Fitting a nanobody to the putative regulatory protein GXN74_03930

A surface that mixes hydrocarbon with polar and charged groups asks a binder to bury the first without leaving the others short of partners. The site on GXN74_03930, a putative regulatory protein from Eubacteriales, posed this problem across a helix, neighboring strands and their loops. All structures and binding effects described here came from computation rather than measurement.

Target sequence: MKNQFVNIGFGSFVATDKIVSIVKPEAAPIKRMVQHAKETQMLVDATAGRRTRAVLVMNDGHVVISGIQVETIINRFEDKNKE

Starting nanobody (VHH): EVQLVESGGGVVQPGGSLRLSCAASGFTLSDAILYWYRQAAGIERELIASIFNNGGTAYVDSVKGRFTISRDNSENTMYLQMNSLRAEDTGLYYCTALRLLFRFGVTDNDDYWGQGTLVTVSS

This is the structural model for those sequences.
């Protein structure tokens, strides 16, 4: 609870208490969720033009896509929570 | 076990209204992202509306302003209010849920499709 933001790559940060889930982008339901978010202007593209490697689901319905791996984001999340 | 049951479909004339229901058991609706899909004959199933964990909503353009998704947590039921119905809205309507685990994966509901509830808009 000490750290309020996590680095999701390429200069982007998200509030840790707003994250519902961090998932890999390959599953069909996640691809549908990302496409729906894009169509409804709820997609935040934080990939800096890189291949999507992680999808963060936010509690207000925004979907954030990131170019760094899920495992990397989780490690940054867990390290911040330890401090 | 997780169950979602759609109801409320019927036959209406263009410009009419229907309210669909999606009754849930086996999980709490506020723990999931909830969706309505529809499928017309010969067309792929399309996602039309979402309601999120915090109660916010999103719609595809073809239904925005005409359809309203909502949820009643005390009845564990999601609704779709459909107004100003058009012939193109004819189809089977399904509800689904995406239960997200913090840090990992998706829930078992993302591939479940019940019978749906039929909406027919005919002049």
């Amino acid at each position: 609870m000490k750290n309020q933001f996590v680095n999701i790559g390429f200069g982007s940060f998200v509030a840790t208490d707003k994250i519902v889930s961090i998932v890999k982008p390959e599953a069909a339901p996640i691809k549908r969720m990302v496409q729906h978010a894009k169509e409804t202007q709820m997609l935040v593209d934080a990939t800096a033009g890189r291949r999507t490697r992680a999808v963060l689901v936010m509690n207000d319905g925004h979907v954030v896509i990131s170019g760094i791996q899920v495992e990397t984001i989780i490690n940054r999340f867990e390290d911040k929570n330890k401090e | 076990e997780v169950q979602l049951v759609e109801s409320g479909g019927g036959v209406v004339q263009p410009g009419g209204s229907l309210r669909l229901s999606c009754a849930a058991s086996g999980f709490t609706l506020s723990d999931a992202i909830l969706y309505w899909y529809r499928q017309a004959a010969g067309i792929e199933r399309e996602l039309i509306a979402s309601i999120f964990n915090n109660g916010g909503t999103a719609y595809v353009d073809s239904v925005k302003g005409r359809f309203t998704i909502s949820r009643d947590n005390s009845e564990n039921t999601m609704y779709l209010q459909m107004n100003s119905l058009r012939a193109e809205d004819t189809g089977l309507y399904y509800c689904t849920a995406l239960r997200l685990l913090f840090r990992f994966g998706v829930t078992d509901n993302d591939d479940y499709w019940g019978q749906g509830t039929l909406v027919t808009v005919s002049s």

Numbering runs sequentially along each chain, not by an antibody scheme. Initially, binder Leu47, Ala58 and Leu98 lay against target helix residues His36, Thr40 and Met33, respectively. Binder Phe52 and Asn54, in the CDR2 loop, met target loops, while Leu100, in CDR3, reached the strands. Each candidate was made from the template, the best design so far, and compared with it. All changes were in the binder.

1. Asn54 to Asp was paired with Asp111 to Glu. Asn54 had hydrogen-bonded to the backbone of target Asn59 and touched Asp60, while Asp111, in CDR3, had no steady partner. The predicted effect was strongly positive, and this candidate became the template. Asp54 rested on target Asn59 without the hydrogen bond. Glu111 met target Pro29 and formed a salt bridge with Arg32, probably because its extra methylene brought the carboxylate within reach. Binder Tyr37, Ser50 and Phe52 also gained contacts with target Arg32, His36 and Val57, respectively.

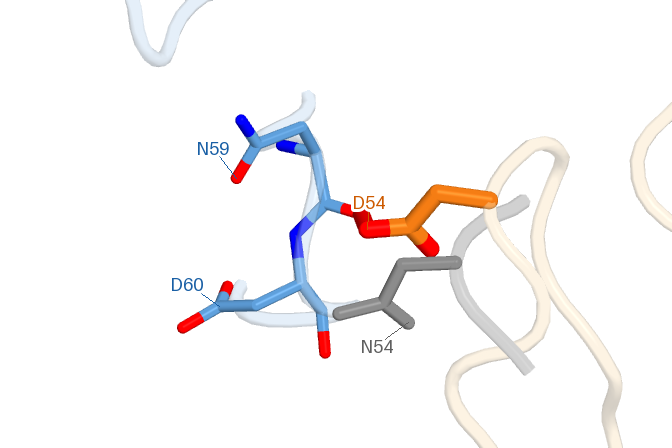
Asn54 to Asp is shown beside target Asn59 and Asp60, with the old side chain gray, the new one orange and target residues blue. These views use one predicted model apiece and draw its polar contacts as dashes; a bond that most other predictions lack is treated as absent in the text.

2. Phe52 to Tyr came with Val106 to Met. Phe52 had lain against target Val57, Gly61 and Val63, whereas Val106, in CDR3, made no lasting contact. The predicted effect was roughly neutral, so the template stayed. Tyr52 kept target Val57 and Gly61 but lost Val63, and Met106 found no partner. Retaining an aromatic ring may have preserved most of the fit.

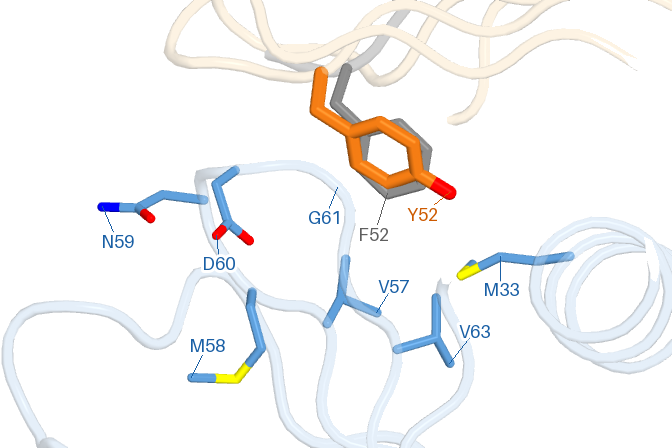
Phe52 to Tyr is shown near target Val57, Gly61 and Val63.

3. This candidate combined Ser50 to Gln, in CDR2, with Leu100 to His. Ser50 had hydrogen-bonded to target His36, and Leu100 had touched target Ser21 and Val57. The pair was expected to hurt badly. Gln50 only grazed the helix, His100 held no steady contact, and binder Tyr37 lost target Arg32. Glutamine was plausibly too long for serine's place, and histidine too polar for the strand surface.

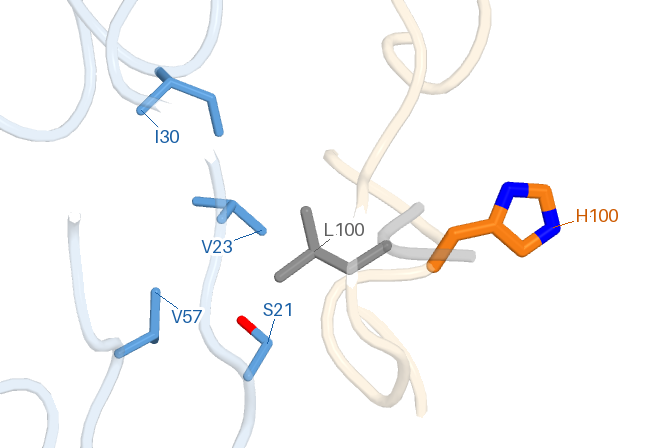
Leu100 to His appears with target Ser21, Val23, Ile30 and Val57.

4. Ser50 to Thr and Leu100 to Tyr altered the same contacts with target His36, Ser21 and Val57. Their predicted effect was strongly negative. No reliable bound arrangement emerged, so contacts could not explain the result. Threonine's added methyl might have crowded the helix, or tyrosine's hydroxyl might have been costly to bury.

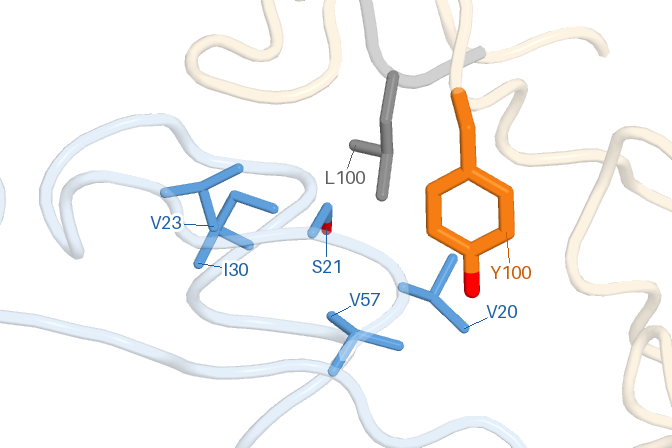
Leu100 to Tyr appears with target Val20, Ser21, Val23, Ile30 and Val57.

5. Ser50 to Gln was joined by Glu111 to Asp, replacing the hydrogen-bond partner of target His36 and the salt-bridge partner of target Arg32. Together they were expected to hurt severely, and the binder could not be placed with confidence. Aspartate kept the charge but, as in the starting design, may have lacked the reach.

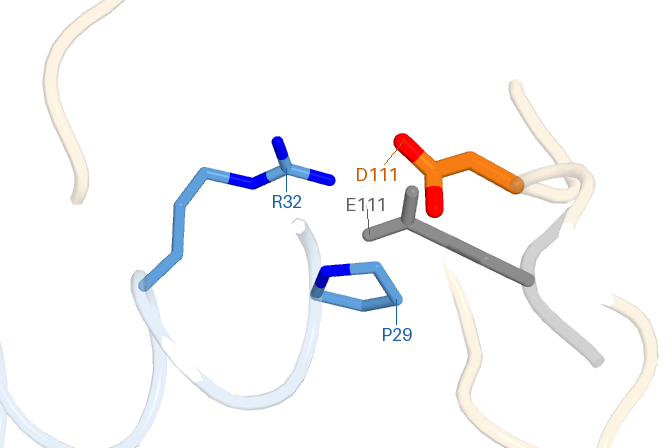
Glu111 to Asp is overlaid on the template's pose beside target Pro29 and Arg32.

6. Asp54 to Thr accompanied Leu100 to Thr. Asp54 had touched target Asn59, and Leu100 target Ser21 and Val57. The predicted effect was negative. Although Thr54 hydrogen-bonded to the backbone of target Asn59, Thr100 merely brushed target Ser21. The smaller, more polar side chain at position 100 probably gave up more than the new bond returned.

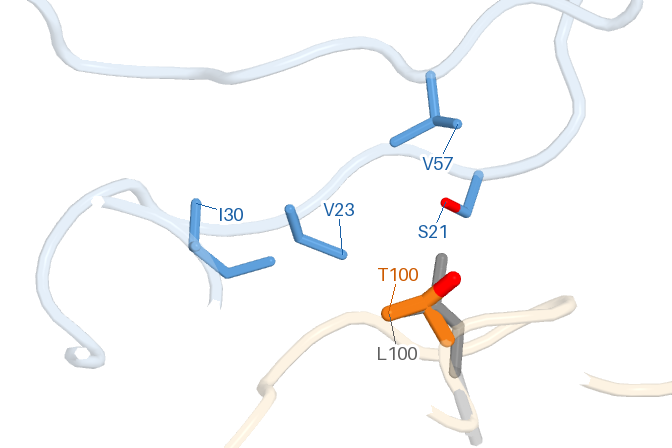
Leu100 to Thr is drawn with target Ser21, Val23, Ile30 and Val57.

7. Leu100 to Phe and Asn109 to Phe were made together in CDR3. Leu100 had contacted target Ser21 and Val57, while Asn109 only skimmed target Ala27 and Pro29. The changes were expected to help, and both entered the template. Phe100 kept leucine's partners and added target Val20, Val23, Ile30 and Met33. Phe109 settled on target Ala27, Pro29 and Ile30. The rings likely buried more of the nonpolar surface between strands and helix, though their shares of the gain could not be separated.

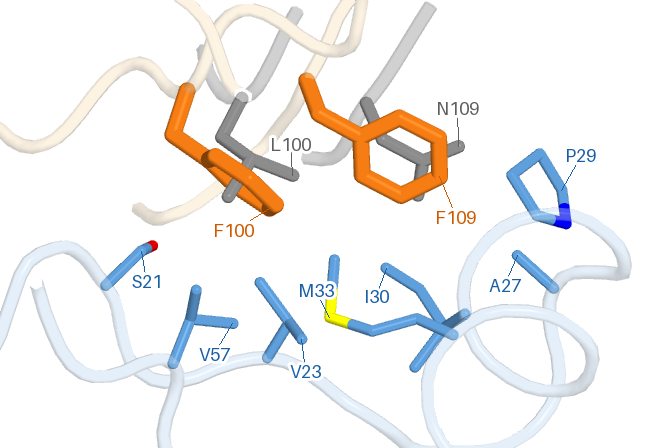
Leu100 to Phe and Asn109 to Phe are shown among target Val23, Ala27, Pro29, Ile30, Met33 and Val57.

8. Ala58 to Ser was combined with Thr107 to Val. Ala58 had rested on target Thr40, and Thr107, in CDR3, had hydrogen-bonded to the backbone of target Ile22. This combination was expected to hurt. Ser58 still met target Thr40, but Val107 had no stable contact. Valine resembles threonine in shape but lacks its hydroxyl, making the lost hydrogen bond a likely cause.

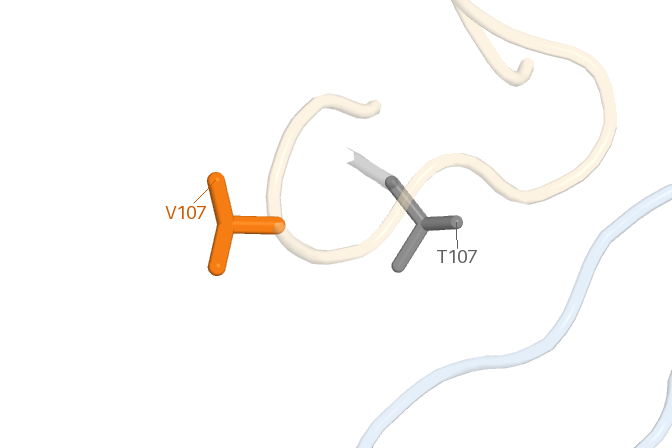
Thr107 to Val is shown with the old binder overlaid on the new pose and no target residue near enough to draw.

9. Tyr35 to Arg, Tyr59 to His and Thr107 to Tyr spanned CDR1, CDR2 and CDR3. Tyr35 had lightly touched target Met33 and His36, Tyr59 had grazed target Thr40, and Thr107 had bonded to target Ile22. The predicted effect was sharply negative, with no dependable pose to interpret. Possible causes included losing threonine's hydrogen bond and bringing a positive charge toward the helix bearing target Arg32.

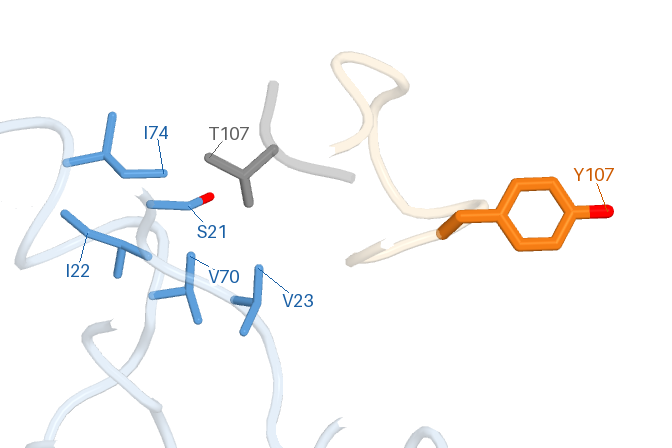
Thr107 to Tyr is overlaid on the template's pose near target Ser21, Ile22, Val23, Val70 and Ile74.

10. Phe104 to Val came with Glu111 to Arg. Phe104, in CDR3, had scarcely reached target Glu78, whereas Glu111 lay on target Pro29 and paired with Arg32. These changes were expected to hurt greatly. The binder's placement was uncertain, but reversing the charge would presumably have turned attraction to target Arg32 into repulsion.

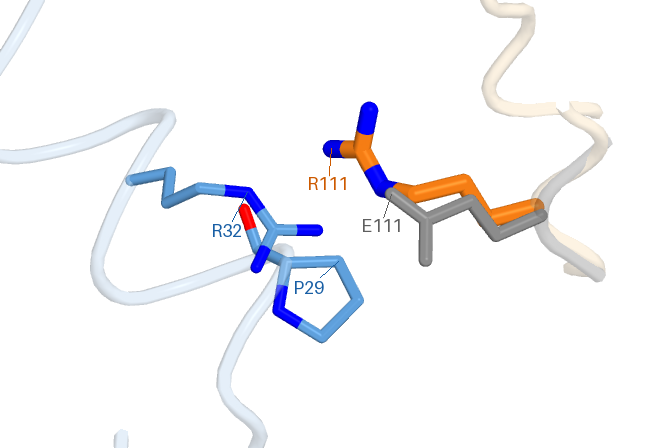
Glu111 to Arg is overlaid on the template's pose beside target Pro29 and Arg32.

11. Tyr35 to Leu was paired with Phe52 to Gln. Tyr35 had brushed target Met33 and His36, and in this template Phe52 covered target Asp60, Gly61 and Val63. A large negative effect was predicted, and no trustworthy complex was obtained. Glycine leaves its backbone open to a flat ring, so flexible, polar glutamine may have been a poor cover for target Gly61.

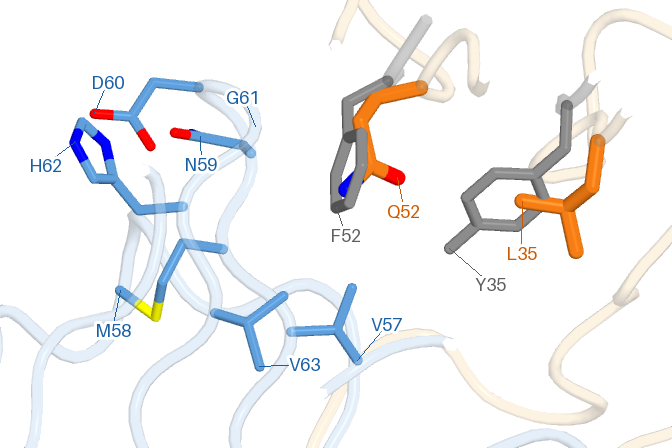
Phe52 to Gln and Tyr35 to Leu are shown with the target segment from Val57 to Val63.

12. This candidate carried Phe52 to Gln, Tyr59 to Glu and Phe100 to Ile. Phe52 had covered the region around target Gly61, Tyr59 had skimmed target Thr40, and Phe100 had bridged strands and helix. The set was expected to hurt considerably. Gln52 retained only target Gly61, Ile100 only target Ser21 and Val23, and Glu59 remained peripheral. Hydrogen bonds to the target backbone at Asn59 and Ile22 also disappeared, suggesting that removing both rings loosened the wider interface.

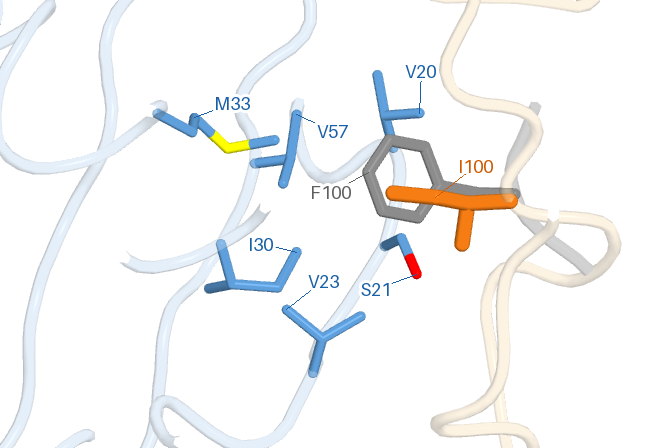
Phe100 to Ile appears among target Val20, Ser21, Val23, Ile30, Met33 and Val57.

13. Asn53 to His, Tyr59 to Leu and Phe102 to Trp were introduced together. Asn53 had touched target Asn59, Tyr59 had grazed target Thr40, and Phe102 had leaned on target Phe77. The predicted effect was positive, and the template took all three. In CDR2, His53 kept target Asn59 and added Val20, while Leu59 stayed marginal. In CDR3, Trp102 lay on target Val20 and Ser21. Fuller coverage of that strand from both loops was a plausible reason.

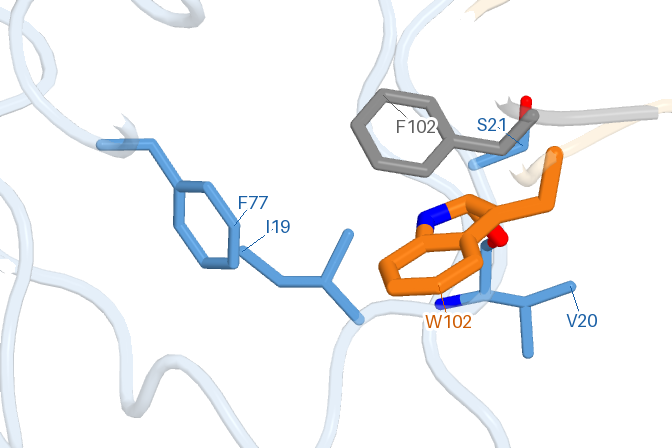
Phe102 to Trp is drawn with target Ile19, Val20, Ser21 and Phe77.

14. Ser50 to Tyr accompanied Asp54 to Tyr. Ser50 had bonded to target His36, while Asp54 touched target Asn59 and Asp60 and now shared a backbone-to-backbone hydrogen bond with the former. The pair was expected to hurt badly. Tyr50 hydrogen-bonded instead to target Thr40, and Tyr54 to the backbone of target Asp60. Binder Tyr37 and Leu47 both lost target Arg32, with Tyr37 moving to target His36. The bulky rings apparently shifted the binder along the helix, at a cost the new bonds did not repay.

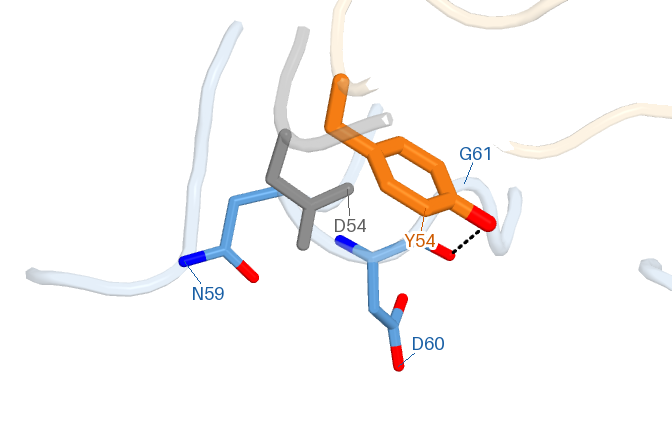
Asp54 to Tyr is shown beside target Asn59, Asp60 and Gly61.

15. Gly105 to Glu, Phe109 to Trp and Glu111 to Gly all fell in CDR3. Gly105 had no steady partner, Phe109 had covered target Ala27, Pro29 and Ile30, and Glu111 had paired with target Arg32. The predicted effect was strongly negative, and the pose was unresolved. Glycine cannot form the salt bridge, which offered one explanation, although the other changes might also have disturbed the loop.

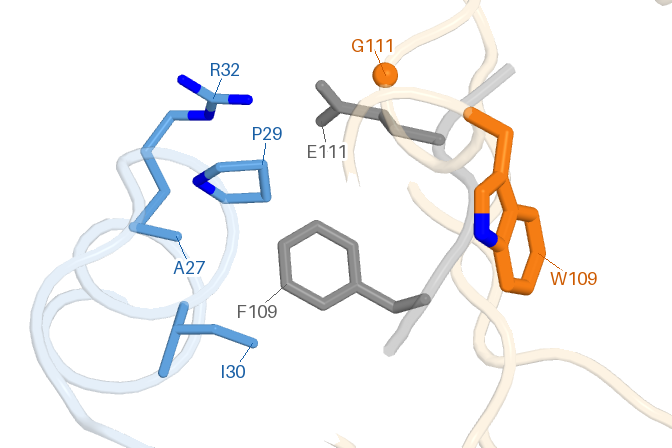
Phe109 to Trp and Glu111 to Gly are overlaid on the template's pose near target Ala27, Pro29, Ile30 and Arg32.

16. Phe52 to Met was combined with Leu98 to Ile. Phe52 had lain across target Asp60, Gly61 and Val63, while Leu98 made only glancing contact with target Pro29, Ile30 and Met33. These changes were expected to hurt substantially. Ile98 rested on target Met33, but Met52 kept only target Gly61. Both replacements were nonpolar, so shape probably mattered, whether through the missing ring or isoleucine's branching near the backbone.

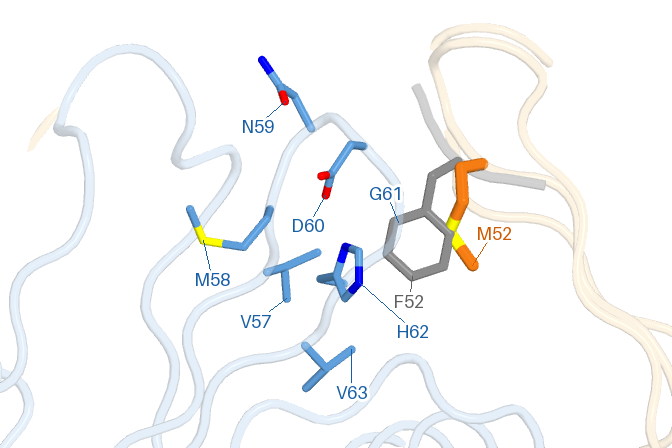
Phe52 to Met appears near target Val57, Asp60, Gly61 and Val63.

17. Phe100 to Lys came with Phe109 to Trp. Phe100 had occupied the patch around target Val23, Ile30 and Val57, and Phe109 had covered target Ala27, Pro29 and Ile30. The predicted effect was large and negative. Lys100 made no lasting contact, and Trp109 lost target Pro29. The cost of burying a charge among hydrocarbon side chains likely kept lysine out of the patch.

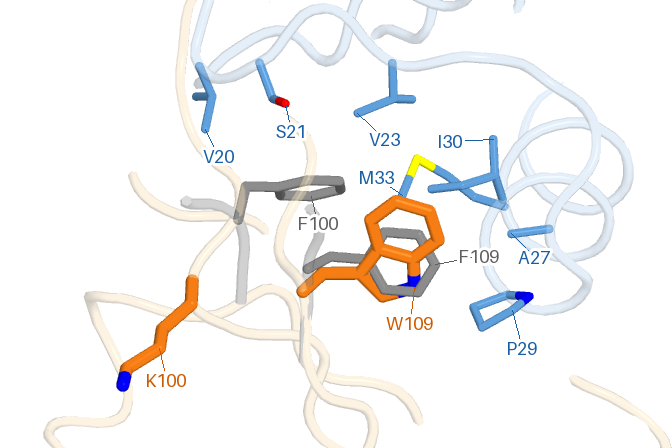
Phe100 to Lys and Phe109 to Trp are drawn with target Val20, Val23, Ala27, Pro29, Ile30 and Met33.

Candidate 13 was the best design overall, with a confidently modelled interface and predicted binding far better than that of the start. It carried Asn53 to His, Asn54 to Asp, Tyr59 to Leu, Leu100 to Phe, Phe102 to Trp, Asn109 to Phe and Asp111 to Glu.

Final nanobody: EVQLVESGGGVVQPGGSLRLSCAASGFTLSDAILYWYRQAAGIERELIASIFHDGGTALVDSVKGRFTISRDNSENTMYLQMNSLRAEDTGLYYCTALRFLWRFGVTDFDEYWGQGTLVTVSS

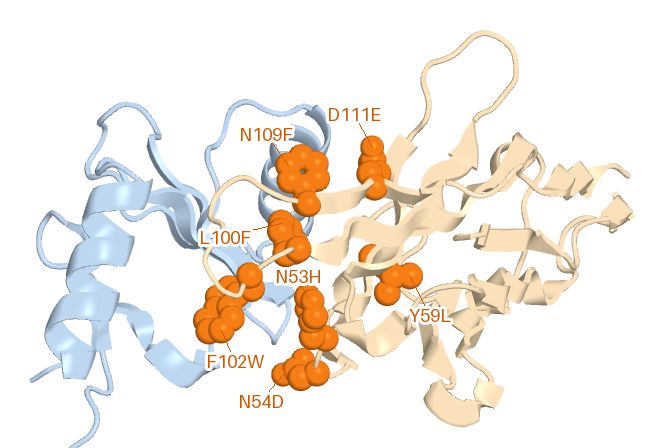
The final complex is shown with the target pale blue, the binder pale orange and side chains that differ from the start as orange spheres.

Because changes always came in groups, preferences at single positions remained inferences. In CDR3, the predictions favored phenylalanine at binder position 100, between the target's strands and helix, and at 109, over target Pro29 and Ile30. They also favored an acid at 111 long enough to reach target Arg32, and threonine's small hydroxyl-bearing side chain at 107. Rings at binder positions 53 and 102 suited the surface around target Val20.

Elsewhere, the favored binder kept an aromatic ring at 52 over target Gly61, a small serine at 50 bonded to target His36, and a compact aspartate at 54 beside target Asn59, with framework Tyr37 and Leu47 against target Arg32. The predictions disfavored designs with polar, charged or smaller side chains at 100, added bulk at 50, no ring at 52, or a shortened, removed or reversed charge at 111.